# Editing an antibody Fv against UniProt Q58102

Target, the protein with UniProt accession Q58102: LMDVHVLFSGGKDSSLSAVILKKLGYNPHLITINFGVIPSYKLAEETAKILGFKHKVITLDRKIVEKAADMIIEHKYPGPAIQYVHKTVLEILADEYSILADGTRRDDRVPKLSYSEIQSLEMRKNIQYITPLMGFGYKTLRHLASEFFILEEIKSGTKLSSDYEAEIRHILKERGESPEKYFPEHKQTRVVGLKKEI

Starting Fv, numbered sequentially along each chain: VH: EVQLVESGGGLVKPGGSLRLSCAASGFTFSYYYMSWVRQTPEKRLEWVAYISTSGSTIYFPDSVQGRFTISRDNAKNSLYLQMNSLRAEDTAVYYCAREPWYDEEYFDYWGQGTTVTVSS VL: DIVMTQTPLSLSVTPGQPASISCKSSQSLLHYQGRTYLNWYLQKPGQSPQLLIYEVSNRFSGVPDRFSGSGSGTDFTLKISRVEAEDVGVYYCMQSIQLPYTFGGGTKVEIK

All structures and binding effects here are computed predictions, not measurements.

## Heavy-chain Y31W

Heavy-chain Tyr31 has no assignable contacts, because the starting Fv has no reliable placement on the target. After Y31W, the binder is predicted to bind more loosely. Its placement remains uncertain, so contacts cannot explain why, and the start remains the running best.

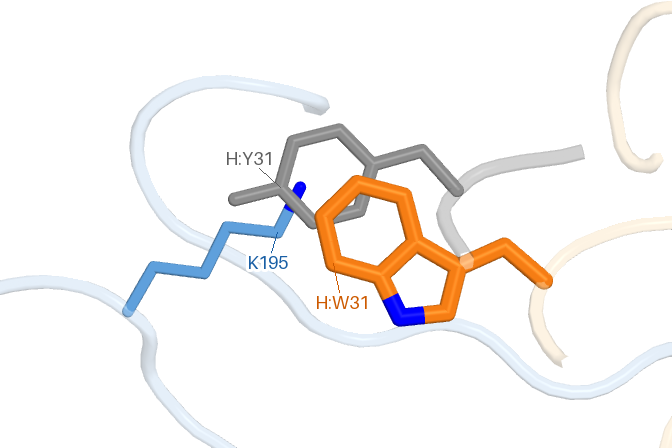
Heavy-chain Y31W near target Lys195, with the old side chain gray, the new one orange and the target blue. Only one of the repeated predictions is pictured each time, with dashes for its possible hydrogen bonds; the text follows the consensus of the predictions, so the two can differ.

## Heavy-chain Y31D

The same tyrosine now becomes aspartate. Y31D is predicted to strengthen binding and is carried forward. The Fv settles into a defined position, with Asp31 forming a salt bridge to target Lys195. A carboxylate plausibly suits this lysine better than either aromatic ring.

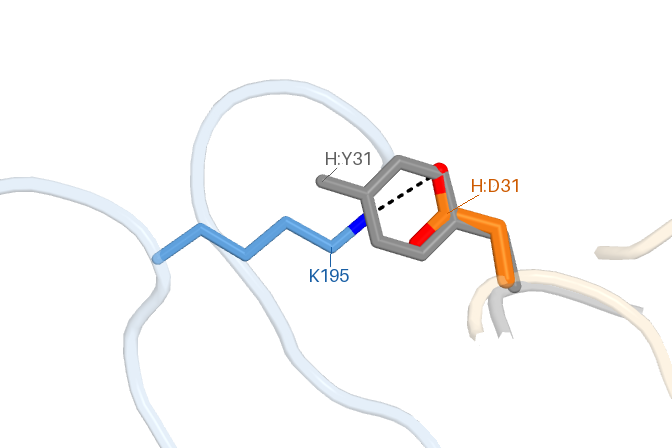
Heavy-chain Y31D near target Lys195.

## Heavy-chain S54N and light-chain Y37S

Heavy-chain Ser54 hydrogen-bonds to target Glu152, while light-chain Tyr37 rests against target His186 and hydrogen-bonds to it. Modelled with the target, this mutant seems a far weaker binder and is dropped. It no longer docks convincingly. Serine is probably too short to reach His186, though neither edit is tested alone.

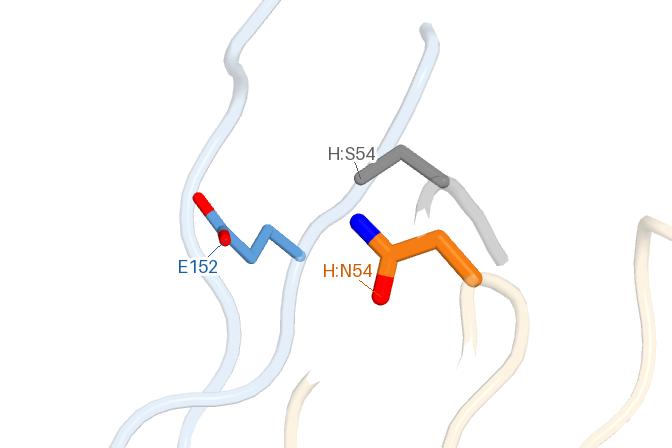
Heavy-chain S54N beside target Glu152.

## Heavy-chain Y50W and light-chain E55K

Heavy-chain Tyr50 hydrogen-bonds to target Glu153 and leans on Lys187; light-chain Glu55 has no lasting contact. The binder bearing both edits is predicted to outperform the running best and replaces it.

Trp50 lies against both target residues, and heavy-chain Tyr33 takes up a hydrogen bond to Glu153, although the Lys195 salt bridge is lost. Lys55 finds no steady partner. The broader indole may therefore explain the gain, but the charge reversal could contribute.

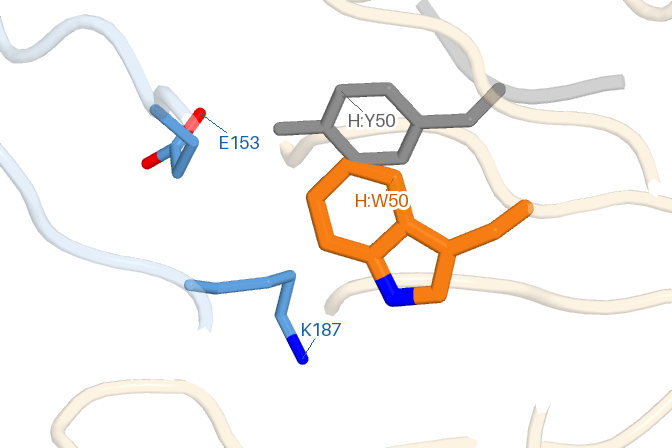
Heavy-chain Y50W with target Glu153 and Lys187.

## Heavy-chain S35N

Heavy-chain Ser35 makes no consistent target contact. The S35N mutant is expected to bind about as strongly as the running best and is not kept. Asn35 also lacks a target partner, and the contacts gained and lost elsewhere may cancel.

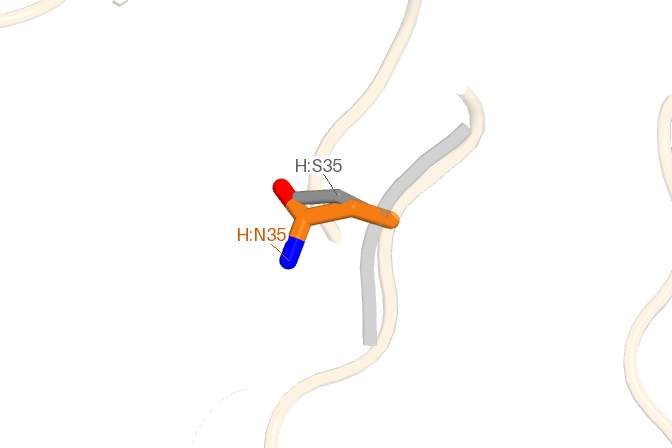
Heavy-chain S35N, with no target residue close enough to draw.

## Heavy-chain S35N and S54R, light-chain L30F

Neither heavy-chain serine now engages the target steadily, while light-chain Leu30 touches target Tyr77. After these edits, the binder is predicted to bind slightly more loosely, so the running best stands.

Arg54 meets target Ile150, hydrogen-bonds to the Leu151 backbone and forms a salt bridge with Glu152. Phe30 still touches Tyr77, and Asn35 stays unengaged. Light-chain Gln33 loses a backbone hydrogen bond to target Val110, but the contacts do not clearly explain the decline.

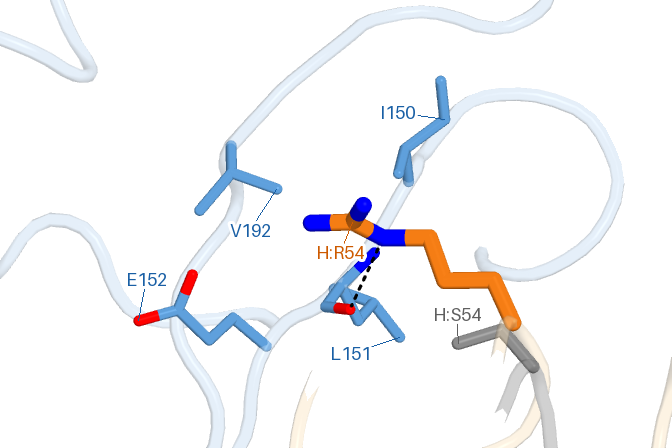
Heavy-chain S54R among target Ile150, Leu151, Glu152 and Val192.

## Light-chain H31L

Light-chain His31 sits against target His186. H31L strengthens predicted binding and joins the running best. Leu31 keeps that contact and adds target Pro184. Nonpolar packing against the proline ring probably outweighs the hydrogen bond lost between light-chain Tyr32 and target Glu165.

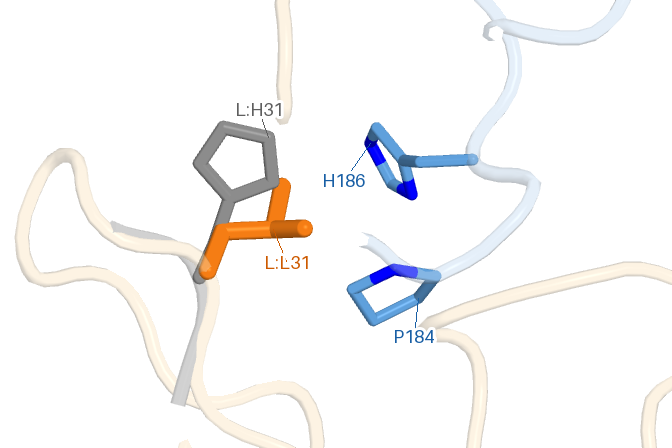
Light-chain H31L with target Pro184 and His186.

## Heavy-chain Y102F and D103E

Heavy-chain Tyr102 lies among target Lys12, Arg105, Leu141 and Arg142, and hydrogen-bonds to Asp13. Heavy-chain Asp103 forms salt bridges with Lys12 and Arg105, close to the like-charged Asp13. In the modelled complex, this mutant appears a weaker binder and is set aside.

Phe102 loses the hydrogen bond but adds contact with target Tyr138. Glu103 retains the salt bridges and presses against Lys12, while heavy-chain Trp101 loses its packing on target Lys12 and Ala145. The longer acid may crowd this site, though the pair alone cannot establish that.

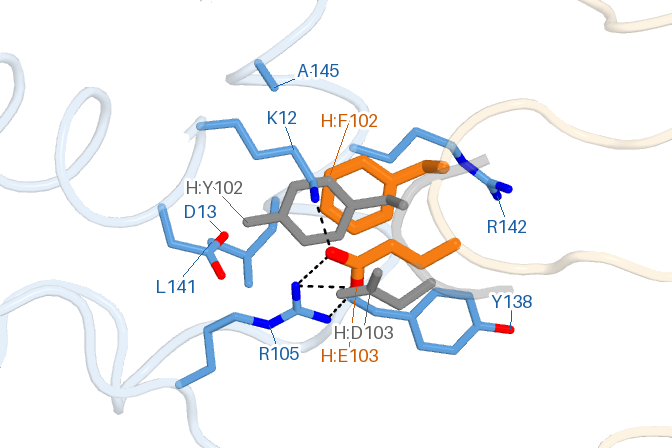
Heavy-chain Y102F and D103E with target residues including Lys12, Asp13, Arg105 and Tyr138.

## Heavy-chain W50Y, light-chain L30F and L31H

Heavy-chain Trp50 contacts target Glu153 and Lys187. Light-chain Leu31 contacts target Pro184 and His186, while Leu30 currently has no stable partner. The binder bearing these edits is predicted to fall far short of the running best, which stays.

Tyr50 only grazes its partners, His31 loses Pro184, and Phe30 meets target Tyr77 and Arg109. Undoing the packing gained earlier probably costs more than the phenylalanine adds.

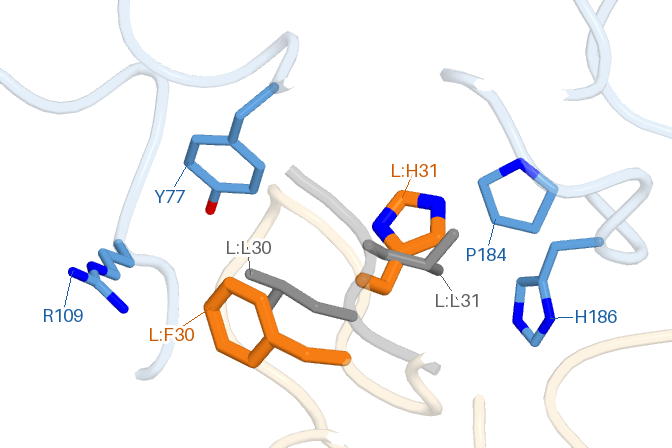
Light-chain L31H and L30F with target Tyr77, Arg109, Pro184 and His186.

## Heavy-chain S54R and T57N, light-chain L31H

Heavy-chain Ser54 brushes target Leu151, heavy-chain Thr57 rests on Glu153, and light-chain Leu31 spans Pro184 and His186. This mutant is expected to bind much less strongly and is discarded.

Arg54 touches target Ile150, Asn57 hydrogen-bonds to the Glu153 backbone, and His31 again loses Pro184. Both mutants that restore this histidine fare badly, which suggests that leucine matters, although the accompanying edits may share the blame.

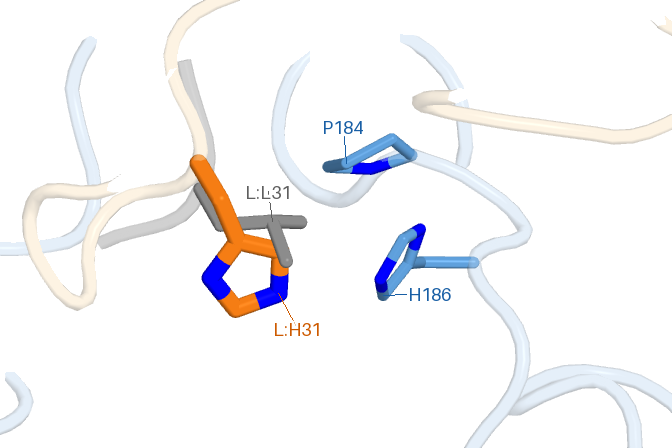
Light-chain L31H with target Pro184 and His186.

## Heavy-chain S54R and D103E

Heavy-chain Ser54 lightly touches target Leu151, and heavy-chain Asp103 pairs with target Lys12 and Arg105. After both edits, the binder is predicted to bind more loosely, and neither is kept.

Arg54 hydrogen-bonds to the Leu151 backbone. Glu103 keeps the salt bridges but now approaches target Asp107 as well as Asp13, and heavy-chain Trp101 again loses Lys12 and Ala145. Crowding and repulsion from the longer acid are plausible causes, though D103E is never tested alone.

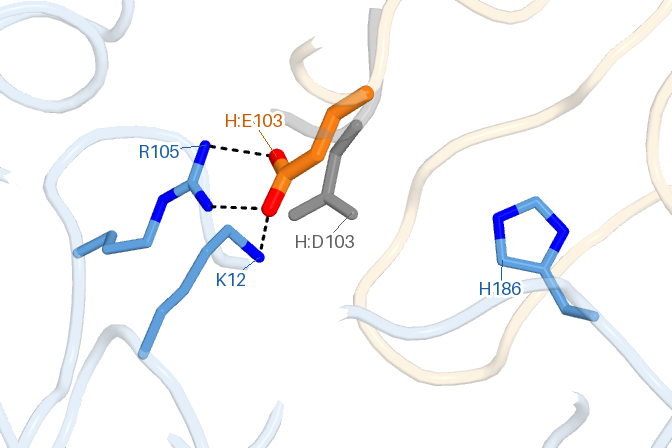
Heavy-chain D103E with target Lys12, Arg105 and His186.

## Heavy-chain S52N and Y102F

Heavy-chain Ser52 scarcely reaches target Glu153; heavy-chain Tyr102 occupies its site by target Lys12 and Arg142, hydrogen-bonded to Asp13. Together the edits are expected to strengthen binding, and both are carried forward.

Asn52 packs against Glu153 and hydrogen-bonds to it, while heavy-chain Tyr59 gains a bond to its backbone. Phe102 again trades the Asp13 bond for contact with target Tyr138. Either edit could supply the gain, and the result hints that D103E was the liability in the earlier Y102F pair.

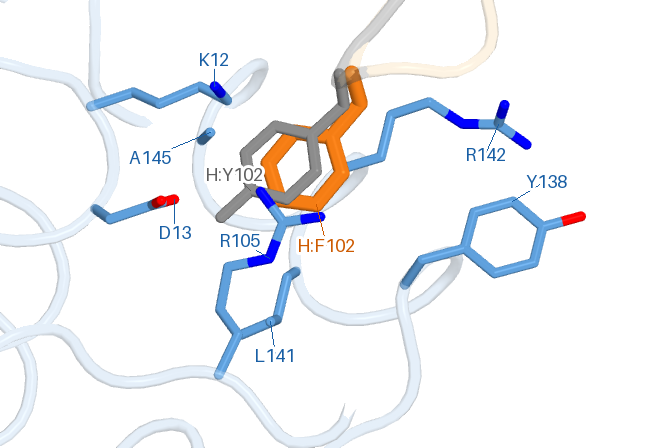
Heavy-chain Y102F with target residues including Lys12, Asp13, Tyr138, Leu141 and Arg142.

## Light-chain Y32Q

Light-chain Tyr32 nestles against target Pro78, Ile82 and Phe183, and its backbone hydrogen-bonds to target Tyr77. The modelled Y32Q mutant seems a far weaker binder and is rejected. No reliable binding position remains, probably because a flexible, polar glutamine cannot replace a ring on this hydrophobic patch.

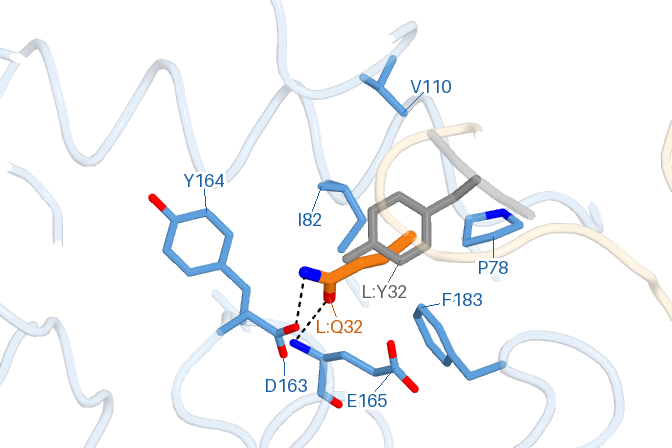
Light-chain Y32Q with target residues including Pro78, Ile82, Glu165 and Phe183.

## Heavy-chain Y59D and W101S, light-chain L99D

Heavy-chain Tyr59 contacts target Lys155 and the Glu153 backbone. Heavy-chain Trp101 lies against target Lys12, Arg142, Ala145 and Leu151 and hydrogen-bonds to Ser146. Light-chain Leu99 touches target Lys155 and Lys187. The binder bearing these edits is predicted to greatly underperform the running best and is not kept.

Its placement becomes uncertain. Lost packing is the likely cause, and acids at positions that faced lysines do not rescue it, but no single edit can be blamed.

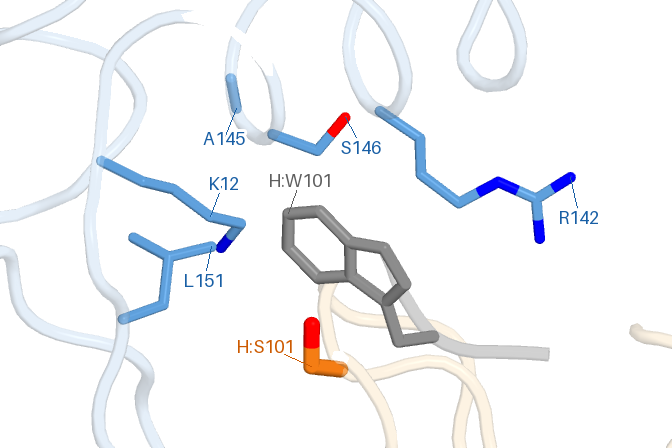
Heavy-chain W101S with target Lys12, Arg142, Ala145, Ser146 and Leu151.

## The final design and what the target wants

The overall best carries heavy-chain Y31D, Y50W, S52N and Y102F with light-chain H31L and E55K, and is predicted to bind far better than the start.

Final sequence: VH: EVQLVESGGGLVKPGGSLRLSCAASGFTFSDYYMSWVRQTPEKRLEWVAWINTSGSTIYFPDSVQGRFTISRDNAKNSLYLQMNSLRAEDTAVYYCAREPWFDEEYFDYWGQGTTVTVSS VL: DIVMTQTPLSLSVTPGQPASISCKSSQSLLLYQGRTYLNWYLQKPGQSPQLLIYKVSNRFSGVPDRFSGSGSGTDFTLKISRVEAEDVGVYYCMQSIQLPYTFGGGTKVEIK

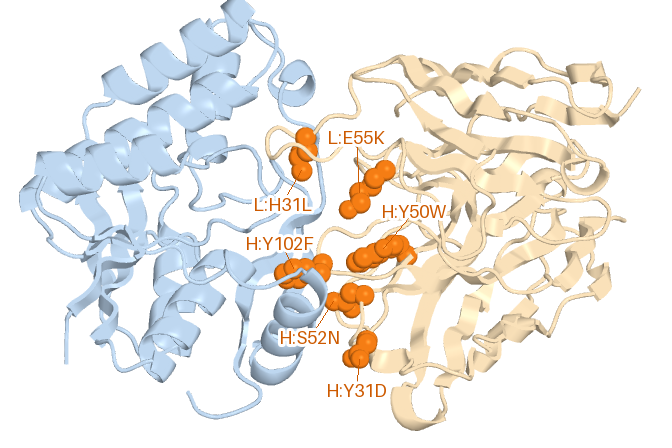
The final complex, with the target pale blue, the binder pale orange and side chains that differ from the start as orange spheres.

The predictions favor aromatics and acids in the third heavy-chain loop. Its Trp101 and Phe102 pack around target Lys12 and Arg142, its Asp103 pairs with Lys12 and Arg105, and its Glu99 and Glu105 pair with Lys187. Around target Glu153, they favor rings and hydrogen-bond donors, supplied by heavy-chain Tyr33, Trp50, Asn52 and Tyr59. Heavy-chain Asp31 brings an early predicted gain, although its salt bridge is absent from the final interface.

From the light chain, the predictions favor nonpolar packing: Leu31 on target Pro184 and His186, and Tyr32 on Pro78, Ile82 and Phe183. Light-chain Tyr37 and Leu99 also appear worth keeping, on the weaker evidence of combined edits.

The predictions disfavor replacing these large packing residues with small or polar ones, and restoring light-chain His31. Less certainly, they disfavor glutamate at heavy-chain 103 and arginine at heavy-chain 54, even though both add contacts.